Q: An aspartate in a loop, among largely nonpolar neighbours, marks this site on a pentapeptide repeat-containing protein from Petrachloros mirabilis. The binder is an antibody Fv.

The target, possibly a single domain of the protein: MPDASIFPFALPQRQPGPLATSPLQRLRESNQCPGCNLQGANLRDASLTRADLRNADLRNADLRNADLRDANLAGATLTGAQLSGTIMPDGLVHP

The starting Fv: VH: EVQLLESGGGLVQPGGSLRLSCAASGFSSYNLAESWVRQAPGKGLEWVSAIDESGDSTYYADSVKGRFTISRDNSKNTLYLQMNSLRAEDTAVYYCAKGGTSSGALPFWGQGTLVTVSS VL: DIVMTQSPDSLAVSLGERATINCKSSQSLLNSGSGLNYLAWYQQKPGQPPKLLIYWVSERLSGVPDRFSGSGSGTDFTLTISSLQAEDVAVYYCQQSLQQPSTFGQGTKVEIK

A model of the two together, with the target as the first chain:
Amino acid sequence: MPDASIFPFALPQRQPGPLATSPLQRLRESNQCPGCNLQGANLRDASLTRADLRNADLRNADLRNADLRDANLAGATLTGAQLSGTIMPDGLVHP
Amino acid sequence: EVQLLESGGGLVQPGGSLRLSCAASGFSSYNLAESWVRQAPGKGLEWVSAIDESGDSTYYADSVKGRFTISRDNSKNTLYLQMNSLRAEDTAVYYCAKGGTSSGALPFWGQGTLVTVSS
Amino acid sequence: DIVMTQSPDSLAVSLGERATINCKSSQSLLNSGSGLNYLAWYQQKPGQPPKLLIYWVSERLSGVPDRFSGSGSGTDFTLTISSLQAEDVAVYYCQQSLQQPSTFGQGTKVEIK
């Protein structure tokens, strides 16, 4: 990973108080969550145009009617995700 | 606003080489699978090669394996097709296309560049 | 490779009448995991690149007129133009994207009778 190792995992975590900026909260606030664990996340209707989701784990996430146009999903995992009505990165709508 | 533009076509003798380029503009990030599709004069569409959205996997039609190489340069937002050992049957308009991340369908196409392989 | 066969090769239809193009694949295009058939349709006019019309059998790309519809499953698929317009004169291609290499049908030329 590269660096999965230095990253034992992970880059130096924001320790303290950051109370845990959850992956979902980071995504909502910054449109960026590369490498994030978003399993089962509720992203229904989310506006994610141009989001950075490289290598994100989106297994079983609810993405129904989300807008992913121009989002970067390289390496992301979507097994079991709900995609009905989702606008995919290439602009095509998933049934 | 989204635009794909092929270049590098031309006349070449059998056994020769050409490199095609496809410059992309209007895309906010390099996030889609990319393909080359060709069309011989008066004939139908033939898929030639693709590279996945991560750039890690490349694919080729049997008719071009070992002779053609797809690659891309993210810093220039440009897709390439290196064509070696060209044959008369490689004569075609070559299109670049983007899409295929989930459905495999291709919503974005360039205008094409003509490659003619003739003695 | 999955062979895609269209019929007819050429079709002449009066303005306002229905045009029907068939596409048959040599193998099922159904992915059992997704439950979807990986079949798309393209329109190509002279001197232009192909233009995507329909994907996943029946999903119409934004901006494609309602008169275009797709149907079918497994190995047999149909593109229907419910009321042919002059601007629909073109060659139409089906494409499978279930497995590598992706392959296209040989094309169907649609003309005004």
């Amino acid at each position: 990973m590269p660096d999965a190792s230095i990253f034992p995992f992970a880059l130096p975590q924001r320790q303290p108080g950051p109370l845990a900026t959850s992956p979902l909260q980071r995504l909502r606030e910054s449109n960026q969550c590369p490498g994030c664990n978003l399993q089962g996340a509720n992203l229904r209707d989310a506006s994610l145009t141009r989001a950075d989701l490289r290598n994100a784990d989106l297994r079983n996430a609810d993405l129904r009617n989300a807008d992913l146009r121009d989002a970067n999903l390289a390496g992301a995992t979507l097994t079991g995700a709900q995609l009905s009505g989702t606008i995919m990165p290439d602009g095509l709508v998933h049934p | 606003e989204v635009q794909l533009l092929e270049s590098g076509g031309g006349l070449v003798q059998p056994g020769g080489s050409l490199r095609l380029s496809c410059a992309a503009s209007g895309f906010s990030s390099y996030n889609l699978a990319e393909s080359w599709v060709r069309q011989a004069p008066g004939k139908g569409l033939e898929w030639v090669s693709a590279i996945d959205e991560s750039g890690d996997s490349t694919y080729y039609a049997d008719s071009v394996k070992g002779r053609f190489t797809i690659s891309r340069d993210n810093s220039k937002n440009t897709l390439y097709l290196q064509m070696n050992s060209l044959r008369a049957e490689d004569t075609a308009v070559y299109y670049c296309a983007k899409g295929g991340t989930s459905s495999g369908a291709l919503p974005f196409w360039g205008q094409g560049t003509l490659v003619t392989v003739s003695s | 490779d999955i062979v895609m066969t269209q019929s007819p090769d050429s079709l002449a239809v009066s303005l306002g009448e229905r045009a029907t193009i068939n596409c048959k694949s040599s193998q099922s295009l159904l992915n059992s995991g997704s439950g979807l058939n990986y079949l798309a349709w393209y329109q190509q006019k002279p001197g232009q690149p192909p233009k995507l019309l329909i994907y996943w059998v029946s999903e119409r790309l934004s901006g494609v007129p309602d008169r275009f519809s797709g149907s079918g499953s497994g190995t047999d698929f149909t593109l229907t133009i419910s009321s042919l317009q002059a601007e629909d004169v073109a060659v139409y291609y089906c494409q499978q994207s279930l497995q590598q290499p992706s392959t296209f049908g040989q094309g169907t030329k649609v003309e005004i009778k």

How do they meet?

A: All structures and changes in binding here are computed, and none comes from measurement. Numbering is sequential along each chain; H: and L: mark the antibody's heavy and light chains, and target residues have no prefix.

The aspartate, D90, accepts a hydrogen bond from the H:G100 backbone and is surrounded by H:L32, H:P107 and H:F108. The light chain covers the target's tail from L92 to P95, while CDR-H1 and CDR-H2 reach the loop around N72. Each trial edits the parent, meaning the best design so far.

Q: What does H:S28H/L:Y55M/L:L61I do?

A: It comes out far behind in the prediction, with no reliable bound structure. In the parent, H:S28 meets R50 and L:L61 grazes L92, while framework residue L:Y55 lies against L92 and V93 and hydrogen-bonds to the V93 backbone. Methionine lacks both ring and hydroxyl, a plausible cost, though the edits cannot be separated.

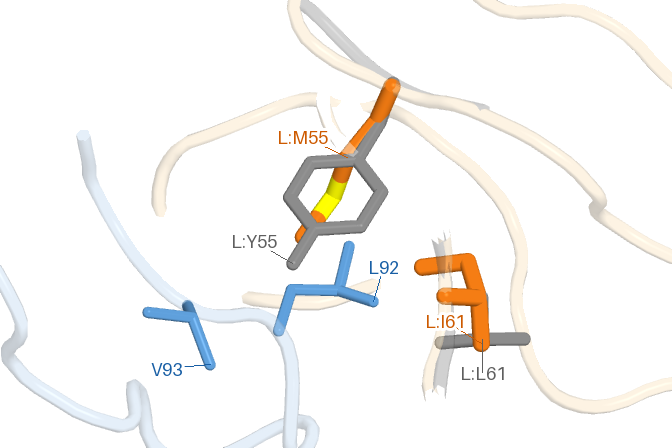
L:Y55M/L:L61I overlaid on the parent's pose by L92 and V93, with old side chains gray, new ones orange and target residues blue. These views use one predicted model apiece and draw its polar contacts as dashes; only those that persist from model to model count as bonds in the text.

Q: And H:S29K/L:E59D?

A: The pair is predicted to be strongly deleterious, and its placement is uncertain. H:S29 in CDR-H1 only brushes D70 and N72, and L:E59 in CDR-L2 rests on P95. Lysine adds length and charge, and aspartate shortens the reach toward P95, but these contacts do not explain so large a drop.

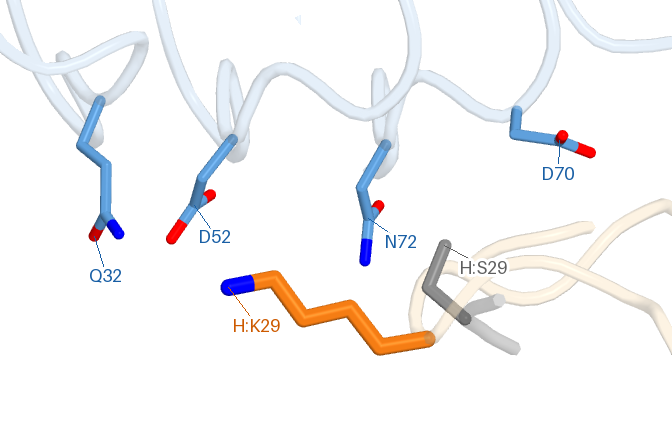
H:S29K overlaid on the parent's pose near D52, D70 and N72.

Q: How does H:L32V/L:Y55H fare?

A: It scores far below the parent and finds no dependable binding position. H:L32 in CDR-H1 covers P89 and D90, which the shorter valine may not reach. Histidine keeps a ring at L:55, but perhaps one too small to cover L92 and bond to V93.

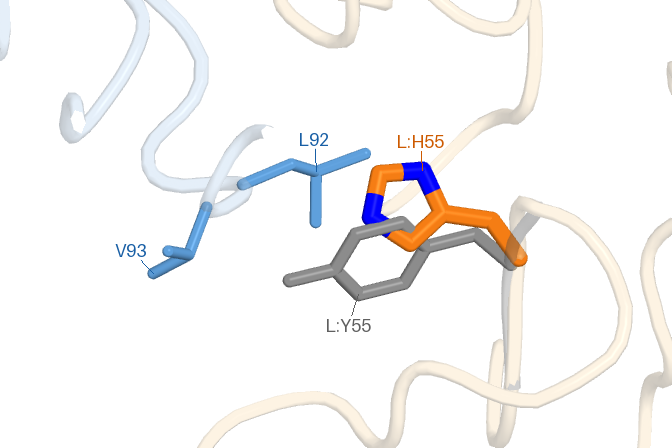
L:Y55H superposed on the parent's pose beside L92 and V93.

Q: What about H:S28P/L:E59R?

A: This outperforms in silico and becomes the parent. H:28 trades its contact with R50 for one with D70, and proline may stiffen CDR-H1. Arginine at L:59 keeps P95 and also reaches V93; its positive charge may suit the nearby end of the target chain. The H:T101 backbone gains a hydrogen bond to D90. Neither edit can take sole credit.

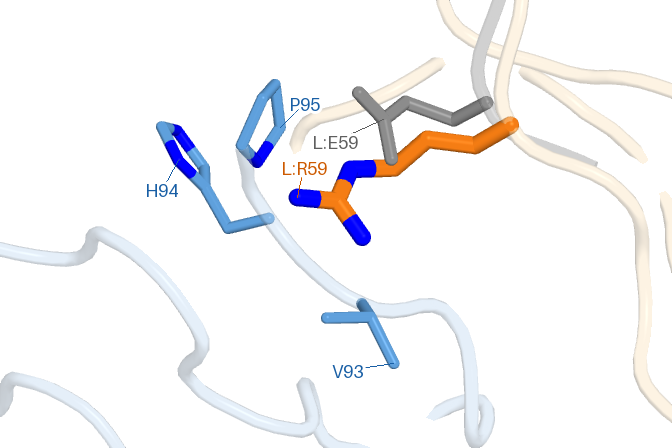
L:E59R alongside V93, H94 and P95.

Q: What follows from H:Y30F/H:G100D?

A: A much weaker binder is expected, with no trustworthy model of the complex. H:Y30 only skims R54 and N72, whereas H:G100 in CDR-H3 bonds to D90 through its backbone. Aspartate there would put like charges together, making it the likelier culprit.

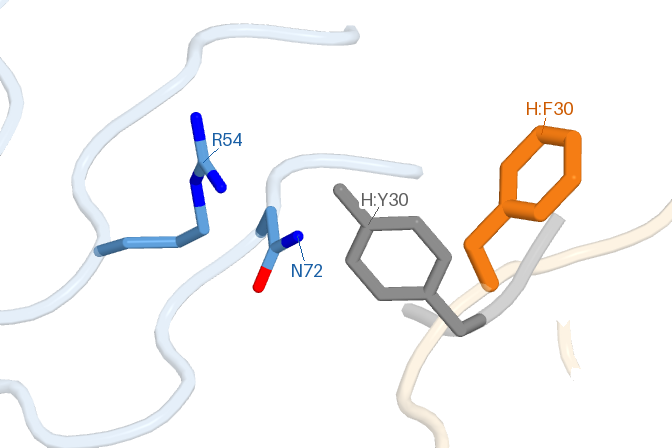
H:Y30F laid onto the parent's pose near R54 and N72.

Q: And H:L32E/H:G100L/H:T101V?

A: These underperform badly in silico, leaving the binding mode unresolved. All sit around D90: H:L32 covers it and P89, H:G100 bonds to it, and H:T101 bonds to it while touching P89. Glutamate could repel D90, and leucine could crowd the backbone's close approach. Valine preserves threonine's shape but loses its hydroxyl.

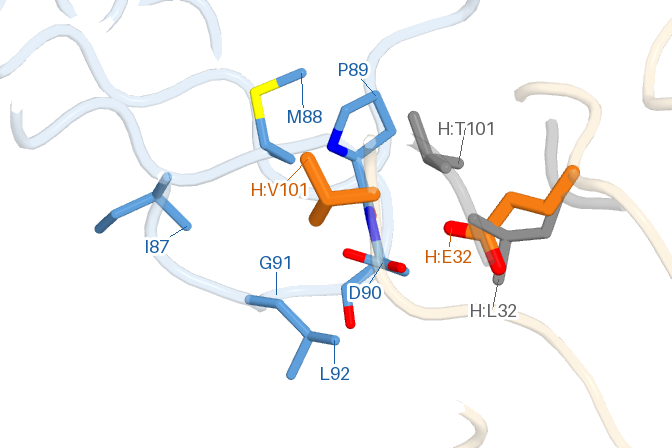
H:T101V/H:L32E overlaid on the parent's pose around P89 and D90.

Q: What happens with H:S103H/L:R59I?

A: The variant falls far behind in the prediction and cannot be placed with confidence. H:S103 in CDR-H3 just reaches L92, and histidine may be too bulky there. Isoleucine gives up the charge and length of L:R59, which spans V93 and P95.

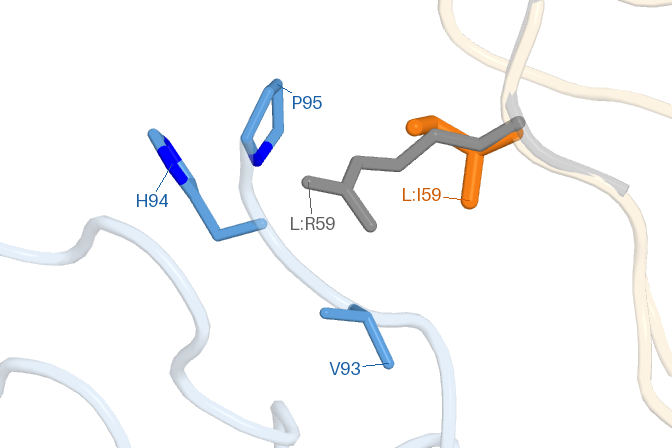
L:R59I superposed on the parent's pose by V93, H94 and P95.

Q: How about H:S102F/H:F108N?

A: The predicted effect is severely deleterious, again without a credible complex. Both are in CDR-H3, where H:S102 touches M88 and H:F108 borders D90. Phenylalanine could suit a methionine but may not fit, while asparagine removes a ring that may support the loop.

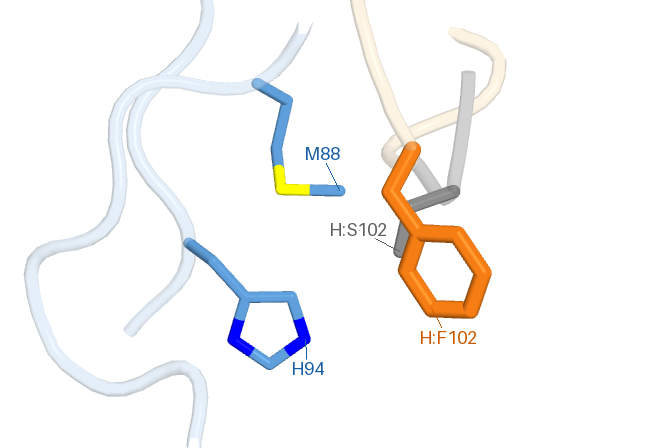
H:S102F laid onto the parent's pose near M88 and H94.

Q: What comes of H:Y30G/L:G33D?

A: It scores above the parent, and both edits are carried forward. H:30 goes from brushing R54 and N72 to brushing N72 and A74. L:33, in CDR-L1, has no lasting target contact before or after. The contacts do not explain the gain, though glycine might let CDR-H1 settle differently.

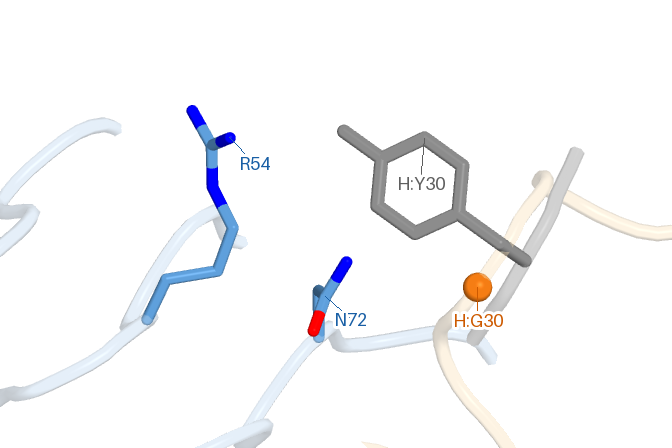
H:Y30G near R54 and N72.

Q: And H:S54T/H:A105F/L:L61R?

A: This is expected to be a much stronger binder, and it becomes the parent. In CDR-H3, alanine at H:105 scarcely reaches D90 and L92, but phenylalanine sits firmly against L92, a natural hydrophobic pairing. H:54 in CDR-H2 stays on A74 with an added methyl, and L:61 loses its faint touch on L92. The gain comes despite H:N31 losing a hydrogen bond to the D70 backbone and L:R59 leaving P95. The new ring is the likeliest cause, but it is not isolated.

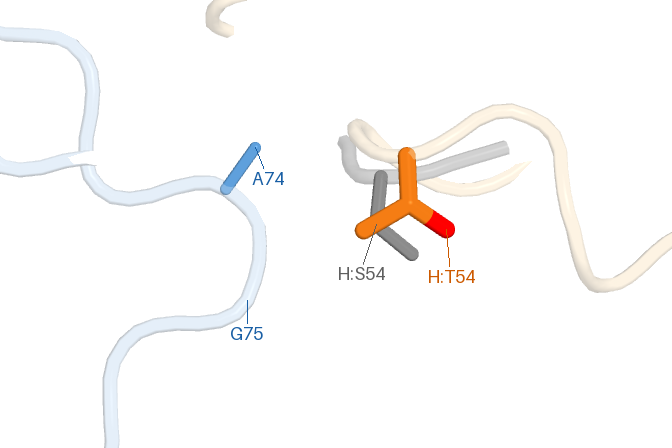
H:S54T beside A74 and G75.

Q: What does H:G99K/L:R59L do?

A: It underperforms by a wide margin in silico. H:G99 in CDR-H3 lightly touches D90, yet lysine forms no salt bridge or other stable contact. H:G100 loses its bond to D90, while H:T101 gains one and meets M88, suggesting a shifted loop. Leucine at L:59 drops the charge and swaps V93 for P95.

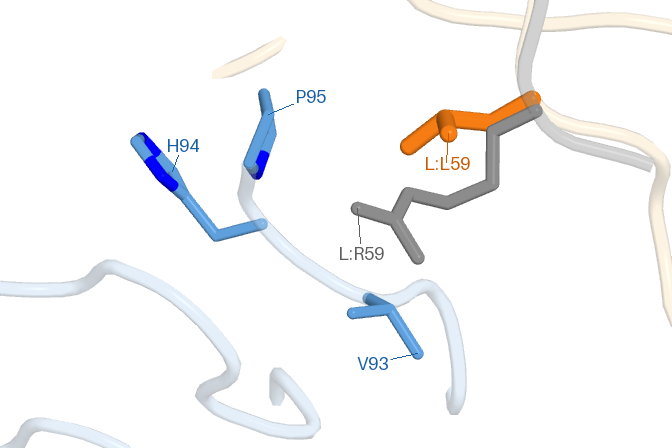
L:R59L next to V93, H94 and P95.

Q: What about H:T54I/H:F105Y?

A: The pair scores far below the parent. Isoleucine keeps A74 and adds G75, and tyrosine still lies against L92, so lost contact is not the explanation. Removing a hydroxyl at H:54, or adding one beside the nonpolar L92, may be costly.

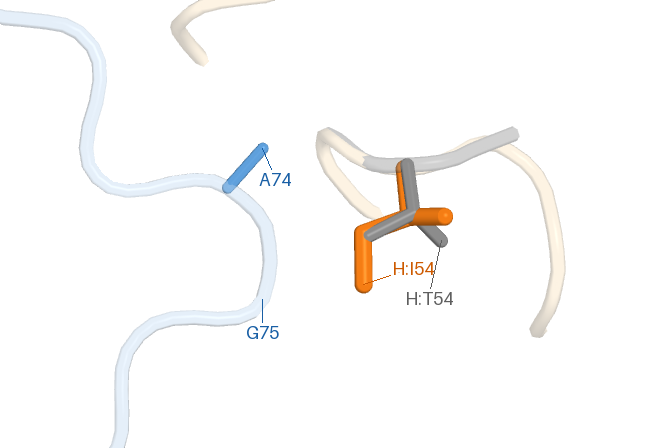
H:T54I beside A74 and G75.

Q: And the reversions H:P28S/H:G30Y/H:F105A?

A: They come out far behind in the prediction. Serine at H:28 replaces proline's contact with hydrogen bonds to the D70 backbone and side chain, and tyrosine at H:30 skims N72 and A74 as glycine does. H:S102 firms up on M88 and L:R59 regains P95, but alanine at H:105 only grazes D90 and L92. The added contacts apparently cannot make up for the lost ring, proline or glycine.

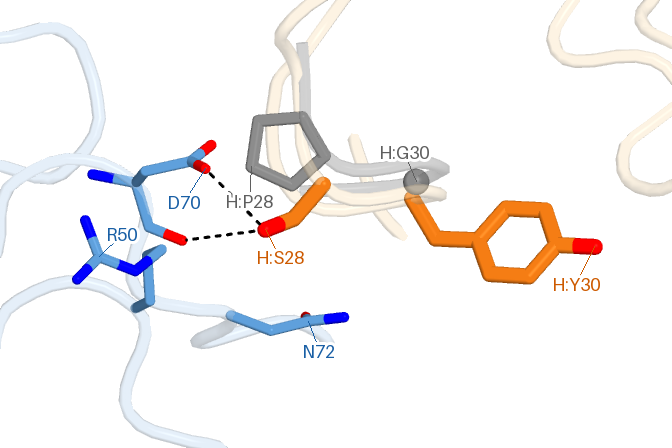
H:P28S/H:G30Y near R50, D70 and N72.

Q: How does H:L32M/H:S103T/H:F105Y fare?

A: It is predicted to be deleterious. Methionine at H:32 keeps D90 but loses P89, and threonine at H:103 loses serine's light contact with D90 and L92. Tyrosine again stays on L92. Both trials containing H:F105Y fall behind, which casts suspicion on the hydroxyl without proving it responsible.

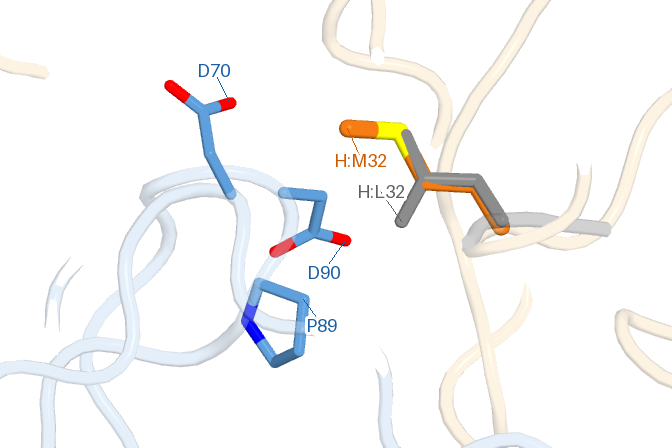
H:L32M near D70, P89 and D90.

Q: What happens with H:S102T/H:P107L/L:R59M?

A: A far weaker binder is expected. H:102 brushes L78 as well as M88, leucine at H:107 keeps D90 and L92, and the uncharged methionine at L:59 adds P95 to V93. However, H:F105 comes off L92. Proline may hold CDR-H3 in the shape that presents that ring.

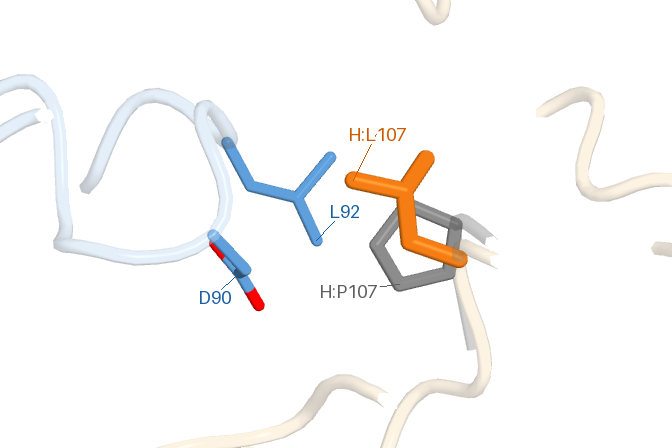
H:P107L against D90 and L92.

Q: And H:G99F/H:S103N/L:L36R?

A: This scores far below the parent, with no reliable bound arrangement. H:G99 and H:S103 are small residues at the edge of D90, the latter also near L92, and larger ones may crowd CDR-H3. Arginine in CDR-L1 replaces the nonpolar contact of L:L36 with P95.

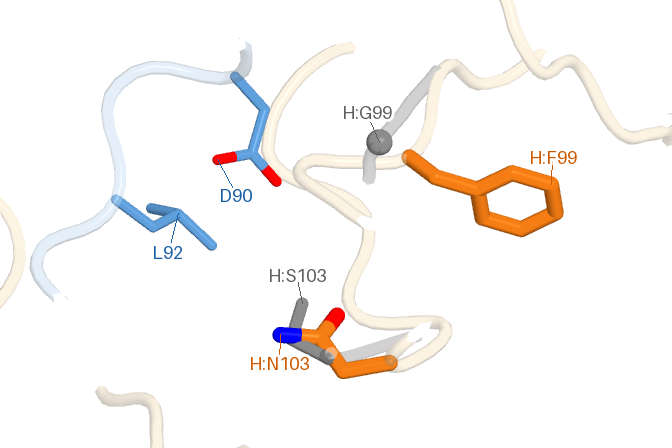
H:S103N/H:G99F overlaid on the parent's pose near D90 and L92.

Q: Which design is best overall?

A: It is the one carrying H:S28P/H:Y30G/H:S54T/H:A105F/L:G33D/L:E59R/L:L61R. It is expected to bind much more strongly than the starting Fv, and its interface is modelled with confidence.

Its sequence is: VH: EVQLLESGGGLVQPGGSLRLSCAASGFPSGNLAESWVRQAPGKGLEWVSAIDETGDSTYYADSVKGRFTISRDNSKNTLYLQMNSLRAEDTAVYYCAKGGTSSGFLPFWGQGTLVTVSS VL: DIVMTQSPDSLAVSLGERATINCKSSQSLLNSDSGLNYLAWYQQKPGQPPKLLIYWVSRRRSGVPDRFSGSGSGTDFTLTISSLQAEDVAVYYCQQSLQQPSTFGQGTKVEIK

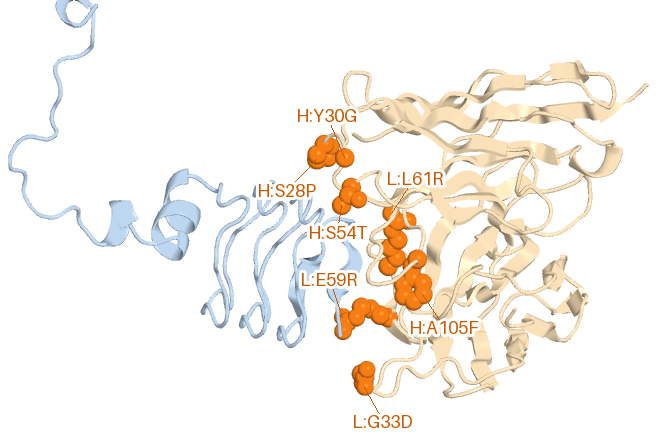
The final complex, with the target pale blue, the binder pale orange and side chains that differ from the start as orange spheres.

Q: What does this target want from a binder?

A: With edits always made in groups, single-position preferences are inferences. At D90, the predictions favor a backbone hydrogen bond from H:G100, with small H:G99 next door and nonpolar H:L32, H:P107 and H:F108 around it. At L92 they favor hydrophobic cover from H:F105, H:P107, L:L52 and L:Y55, whose hydroxyl can also bond to the V93 backbone. Along the tail, they favor a long, positive L:R59 on V93, with L:L36 and L:W56 on P95. On the other loop, the favored design has H:P28 on D70, glycine at H:30, H:N31 bonding to the A71 backbone, and H:E53 and H:T54 on A74.

The predictions disfavor acidic residues near D90, larger side chains at H:99, H:100, H:102 and H:103, replacing L:Y55 or H:F105, and hydrophobic substitutes for L:R59. Extra contacts alone are a poor guide, since several variants gain them and still come out far behind in the prediction.